# Redesigning a minibinder against a cupin domain-containing protein

The target is a cupin domain-containing protein from Alphaproteobacteria.

Target sequence: MNLIRKFANEDLHYEYGLDGIRTFPWPGITPPFGGGYCIVRPGTDTLAHVNSPSDEDEMFIAIAGEAEVLLDGTSHRVKQGDIVMIPRGVDHFVRNDTAEPFHFYTIWWSGQDVAAYLAAEGQRAPVAA

Starting binder sequence: GELSPDEQAAERLLERLENGEITEEEFERQAKRHPKKVQREIIRMGQRSDDPEIRELADELHRQYNRQVREDIRRRRNRENDR

Backbone model:
Amino acid sequence: MNLIRKFANEDLHYEYGLDGIRTFPWPGITPPFGGGYCIVRPGTDTLAHVNSPSDEDEMFIAIAGEAEVLLDGTSHRVKQGDIVMIPRGVDHFVRNDTAEPFHFYTIWWSGQDVAAYLAAEGQRAPVAA
Amino acid sequence: GELSPDEQAAERLLERLENGEITEEEFERQAKRHPKKVQREIIRMGQRSDDPEIRELADELHRQYNRQVREDIRRRRNRENDR
Repeated sequence: MNLIRKFANEDLHYEYGLDGIRTFPWPGITPPFGGGYCIVRPGTDTLAHVNSPSDEDEMFIAIAGEAEVLLDGTSHRVKQGDIVMIPRGVDHFVRNDTAEPFHFYTIWWSGQDVAAYLAAEGQRAPVAA
Repeated sequence: GELSPDEQAAERLLERLENGEITEEEFERQAKRHPKKVQREIIRMGQRSDDPEIRELADELHRQYNRQVREDIRRRRNRENDR
């Protein structure tokens, strides 16, 4: 089982106005959430959207640089270390109005997927001591 | 790896542009008549095109799309405030 993935810019895929790579699937480890490392190029915007499925929440963790984050049309300045919580139904996009790349990690989860995961975990027998 | 219906619609429109069956102006008009879900796929796929002219066109659609979404949100809020 590989437990380390080295970061490399050449592994990123440009989609929806950002360069990104998904963390999952990971062989042998399937959490009830998705995640990805994302870079927004200088002077560019990501594509505005509302998460799908409709019960999906999302959280950004700003890693490097700074940018504007639009949440349901309202602009918020976000810098390294800041957390952006994006509830289901909130339209959002990132605007990098700086000369430097903006890096963030994102985590998203569907309420249904979380509930299914917890139900399955509750049925597993504990390992005997 | 099967394309969703939204992705299939986006692919068909982009292929017509790539094949010269429609002009850039016609492409823009037809793209904007699609539902928002399809427009996002047109933009995503166009931004990944091997053709730099198609990538630039998709970038312009992206900017217009985000502007329109912000305007739609603003108009919705104004209607709510007028009640």

All structures and binding outcomes here are computational predictions, and none has been measured.

## Helix 4 and the target loop around Leu47

The first variant combines the binder changes H62F and R70P, and it scores far below the starting design. Binder His62 originally hydrogen-bonds to the backbone of target Asp45, Thr46 and Leu47, while binder Arg70 rests against target Phe93. Phenylalanine cannot make those bonds, and proline tends to break a helix, so either could be responsible. The variant has no reliable modelled position on the target.

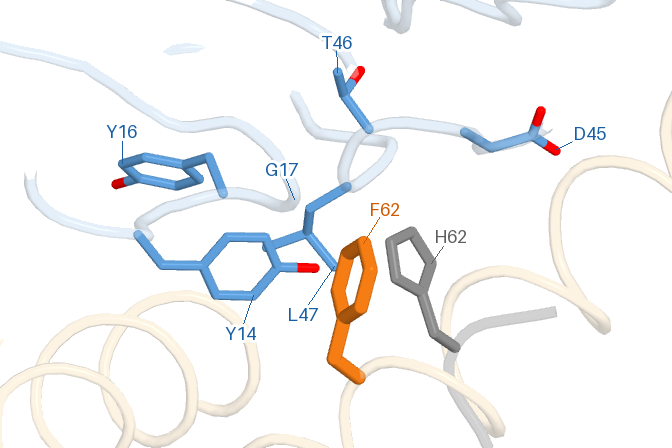
H62F beside target Asp45, Thr46 and Leu47, with the old side chain in gray, the new one in orange and target residues in blue. Only one of the repeated predictions is pictured each time, with dashes for its possible hydrogen bonds; the text follows the consensus of the predictions, so the two can differ.

Together, Q47S in helix 3 and N66I and R70K in helix 4 bring a large predicted loss. In the starting design, binder Gln47 lies against target Tyr14, and binder Asn66 hydrogen-bonds to the backbone of target Thr46 and Ala48. Serine has less reach and isoleucine has no polar group, but the modelled complex is too uncertain to show what each of the three changes does.

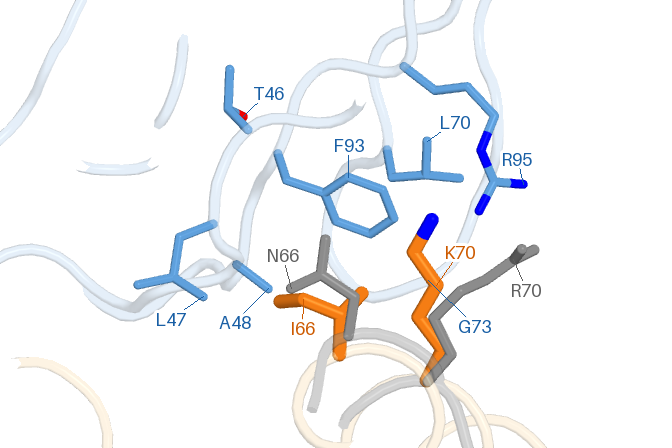
N66I and R70K near target Thr46, Ala48, Phe93 and Arg95, with the variant laid onto the earlier design's pose.

## Helix 3 against target Tyr16 and Leu47

With R40K, predicted affinity decreases relative to the starting design. Binder Arg40 touches target Leu47 and His49, whereas lysine keeps only Leu47, and binder Arg44 also loses its hydrogen bond to target Tyr16. Since the charge is unchanged, arginine's length and flat tip probably make the difference.

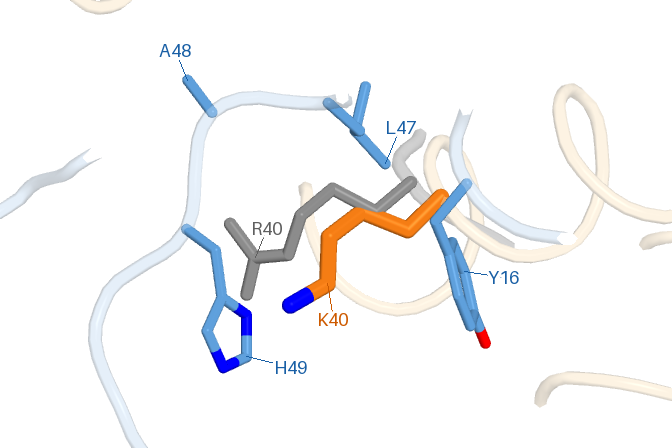
R40K with target Tyr16, Leu47 and His49.

The variant pairing E41L with R76M ranks worse than the starting design. Binder Glu41 gives up a hydrogen bond to target Tyr16, and binder Arg76, on helix 4, gives up a salt bridge to target Asp72. Neither nonpolar replacement finds a lasting contact, and this variant alone cannot tell which loss matters.

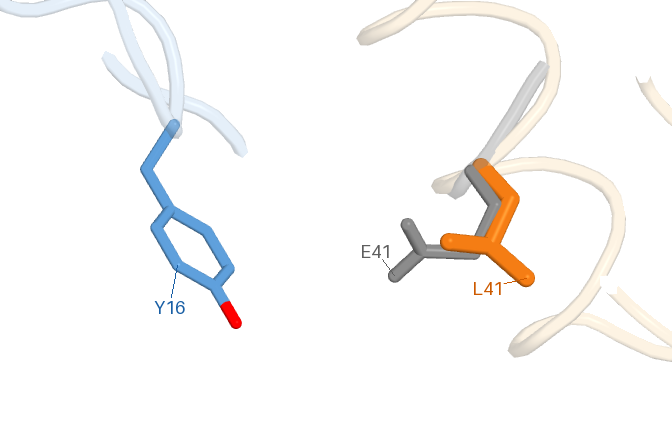
E41L next to target Tyr16.

I43A scores below the starting design. Binder Ile43 sits against target Leu47, which alanine hardly reaches, and the hydrogen bonds from binder Glu41 and Arg44 to target Tyr16 disappear too. The larger hydrophobic side chain may hold this stretch of helix in place.

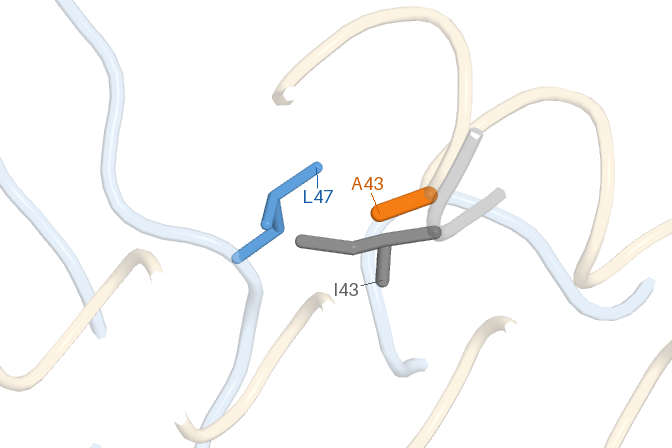
I43A facing target Leu47.

E41K leaves predicted affinity about level with the starting design, which remains the best design so far. Lysine loses the hydrogen bond to target Tyr16, while binder Arg44 gains contact with target Leu47. That bond therefore looks dispensable, which points to R76M as the likelier cause of the loss when it accompanies E41L.

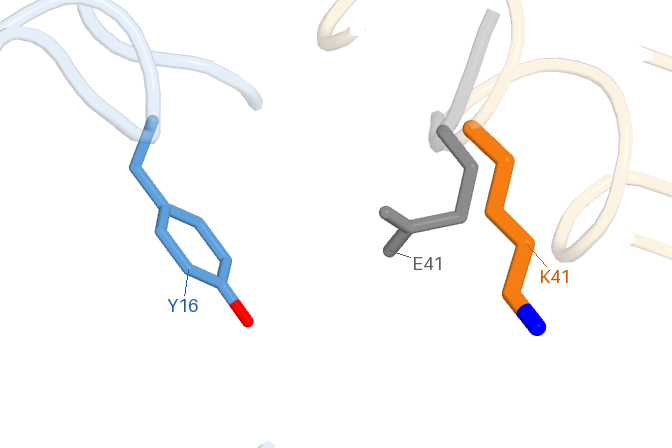
E41K next to target Tyr16.

## Along helix 4, from target Asp72 to Ala48

I73H gives a predicted gain over the starting design. Binder Ile73 contacts target Asp72 and Asp91, and histidine keeps these while adding target Gly73. Nearby, binder Asn66 shifts its packing from target Ala48 to Phe93, and binder Arg70 reaches target Leu70. A flat ring may fit these loops better than a branched side chain. This variant becomes the best design so far.

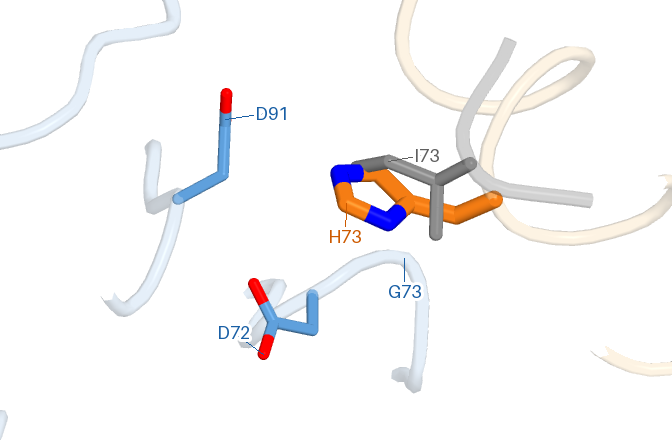
I73H among target Asp72, Gly73 and Asp91.

When Y65D is added to that design, predicted affinity decreases sharply. Binder Tyr65 covers target Leu47 and Ala48, and with aspartate no convincing complex emerges. A short, charged side chain is probably a poor substitute for an aromatic ring over this nonpolar patch.

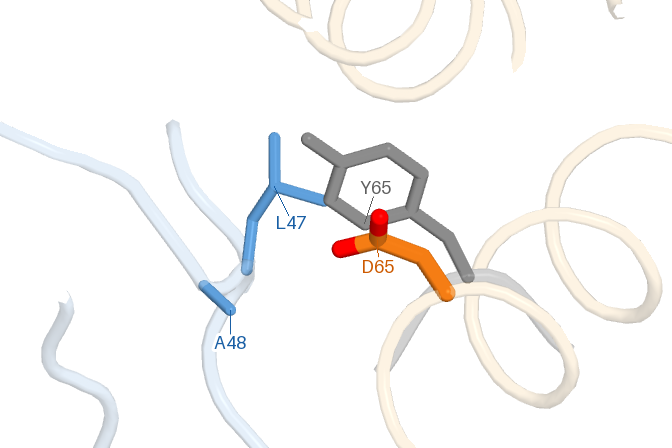
Y65D over target Leu47 and Ala48.

A variant carrying E41V, Y65Q and R77Y ranks far worse than the best design so far. Before the changes, binder Glu41 only grazes target Tyr16, while binder Arg77 hydrogen-bonds to target Thr74 and the backbone of target Asp72. The new contacts cannot be placed reliably. Losing the binder's Tyr65 ring again is a plausible cause, although the other changes may contribute.

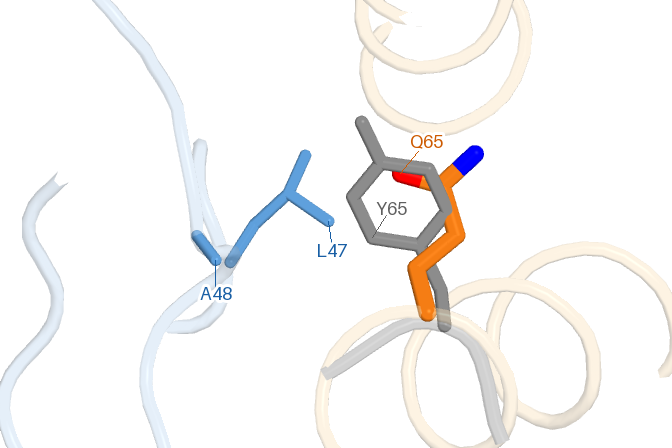
Y65Q over target Leu47 and Ala48.

Combining N66Y with R70P produces a large predicted loss against the best design so far. Tyrosine removes the small amide with which binder Asn66 bonds to the backbone of target Thr46 and Ala48, and proline may distort helix 4. With no dependable bound structure, both explanations remain open.

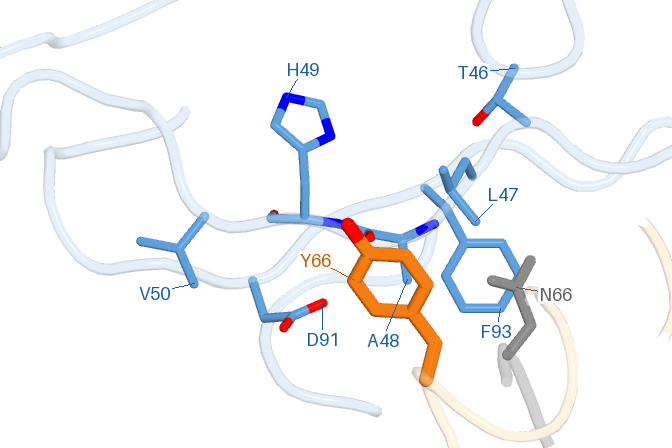
N66Y near target Thr46, Ala48 and Phe93, with the variant laid onto the earlier design's pose.

## The target strand bearing Phe93 and Arg95

With R44A and R70E together, predicted affinity increases over the best design so far. Binder Arg70 forms a salt bridge with target Glu68 but sits close to the positive target Arg95. Glutamate pairs with Arg95 instead and still touches target Leu70 and Phe93. Binder Ala44 stays against target Tyr16, without arginine's hydrogen bond to it or salt bridge to target Glu15. Turning repulsion into attraction is a likely explanation, though neither change is tested alone. Both are carried forward with I73H.

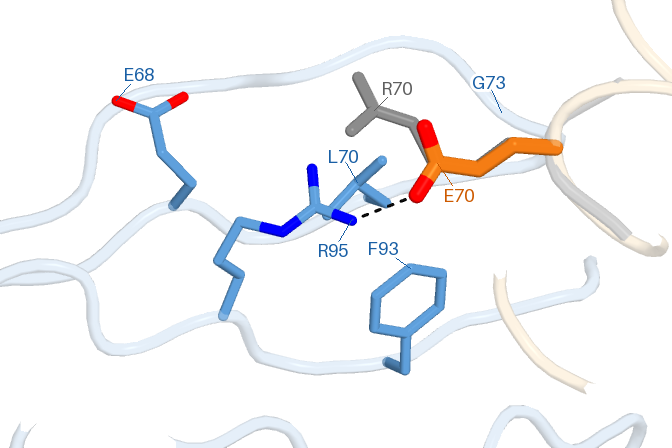
R70E with target Glu68, Leu70, Phe93 and Arg95.

The next variant, I43L with E70F, scores far below this new best design. Binder Leu43 touches target Leu47 as isoleucine does. Binder Phe70, however, leaves target Leu70, Phe93 and Arg95 and rests on target Gly73. The contacts suggest that the lost salt bridge and packing matter more than the leucine.

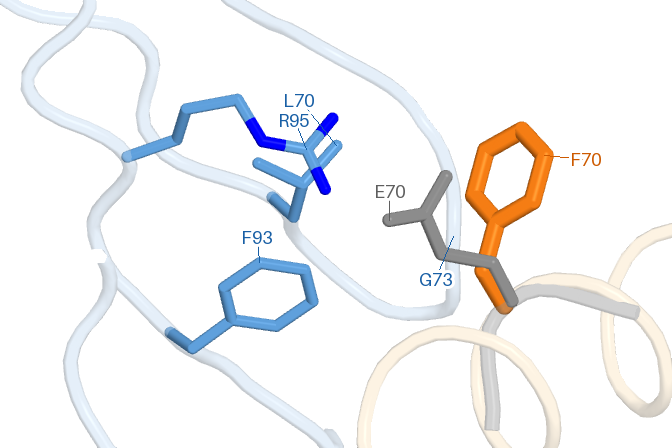
E70F with target Leu70, Gly73, Phe93 and Arg95.

R40W with E70Y ranks far worse than the best design so far. Binder Arg40 here touches only target Leu47, and tryptophan adds target Tyr16 and His49. Yet binder Tyr70 loses glutamate's salt bridge and packing and merely brushes target Gly73. Binder Glu41 also parts from target Tyr16, and binder His73 from target Asp91. Any benefit from the tryptophan seems too small to offset these losses.

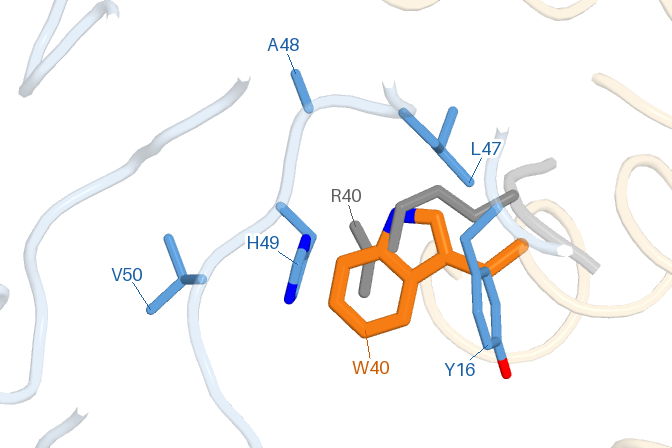
R40W with target Tyr16, Leu47 and His49.

## The target loops around Gly17 and Gly73

Q30E, H62Q and H73F together score above the best design so far. Binder position 30, on helix 2, has no regular contact with the target before or after. Binder Gln62 keeps histidine's backbone hydrogen bond to target Asp45 and trades those to target Thr46 and Leu47 for bonding to Gly17. Binder Phe73 touches the same residues as histidine. Elsewhere, binder Gln47 gains hydrogen bonds to the backbone of target Tyr16 and Gly17. This rearranged network may explain the gain, but no single change can take the credit. All three are carried forward.

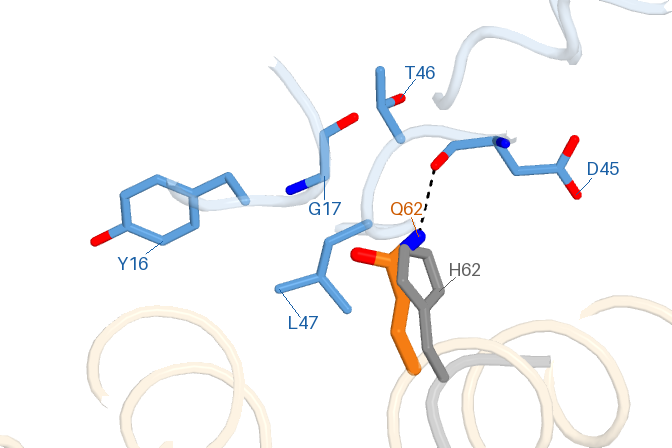
H62Q with target Gly17, Asp45, Thr46 and Leu47.

On this updated design, R77L brings a predicted loss. Binder Arg77 now hydrogen-bonds to the backbone of target Gly73, whereas leucine makes no persistent contact. Binder Glu70 also ends up near the like-charged target Asp45. The arginine probably helps anchor this end of helix 4.

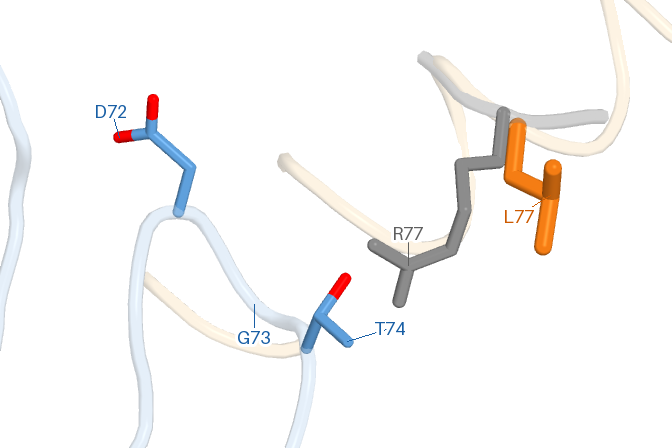
R77L beside target Asp72, Gly73 and Thr74.

A44Y with E70Q ranks worse than the best design so far. Binder Tyr44 keeps alanine's contact with target Tyr16 and adds packing and a hydrogen bond to target Glu15. Binder Gln70 gives up target Phe93 and the Arg95 salt bridge for target Leu70 and a backbone bond to Gly73. Binder Gln62 also loses its bond to target Gly17, and binder Val69 its contact with target Ala48. Because glutamine resembles glutamate in size, the missing charge is a reasonable suspect, though the tyrosine may share the blame.

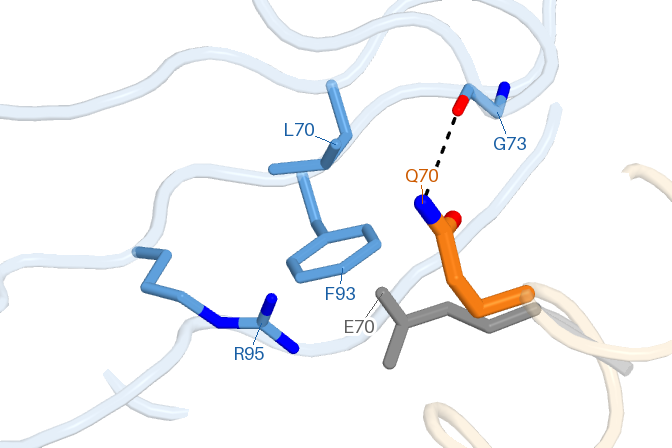
E70Q with target Leu70, Gly73, Phe93 and Arg95.

A44M scores about the same as the best design so far and is not kept. Methionine adds target Leu47 to the existing contact with target Tyr16. Meanwhile, binder Gln47 loses its backbone hydrogen bonds and binder Arg48 its packing against target Glu15, so gains and losses may cancel.

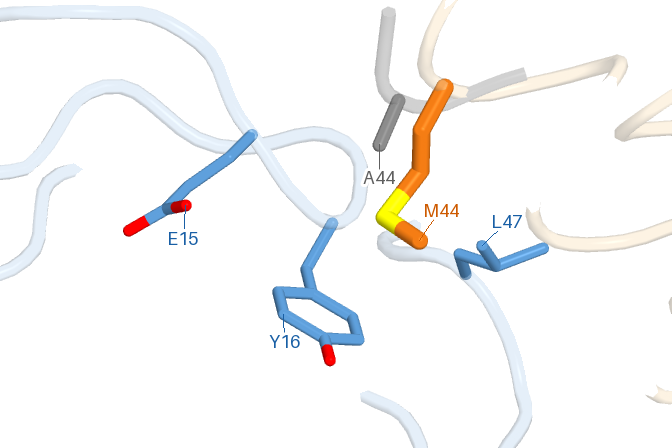
A44M with target Glu15, Tyr16 and Leu47.

## The whole interface

The best design overall carries Q30E, R44A, H62Q, R70E and I73F, the last reached by way of histidine. It ranks far better than the starting design, and its interface is predicted with confidence.

Final binder sequence: GELSPDEQAAERLLERLENGEITEEEFEREAKRHPKKVQREIIAMGQRSDDPEIRELADELQRQYNRQVEEDFRRRRNRENDR

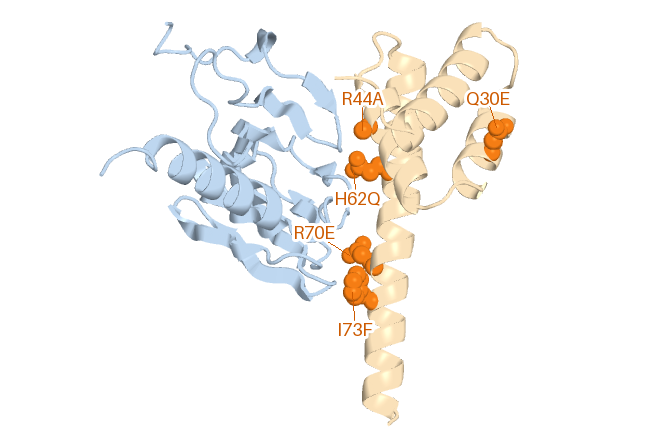
The final complex, with the target in pale blue, the binder in pale orange and side chains that differ from the start as orange spheres.

The predictions favor a binder that surrounds target Leu47 and Ala48 with substantial side chains: arginine at 40, isoleucine at 43 and tyrosine at 65. Around them, the amides of binder Gln47, Gln62 and Asn66 bond to the backbone of the target's loops. Farther along helix 4, the favored designs place glutamate at 70 opposite target Arg95, a flat ring at 73 against target Asp72, Gly73 and Asp91, and arginine at 77 within reach of the target backbone. Binder positions 41 and 44 appear more tolerant.

The predictions argue against shortening binder Arg40 or Ile43, putting a small polar residue at 65, or replacing Arg77 with leucine. On the weaker evidence of combined changes, they also disfavor proline in helix 4, bulky hydrophobic residues at 62 or 66, and aromatic or other uncharged residues at 70.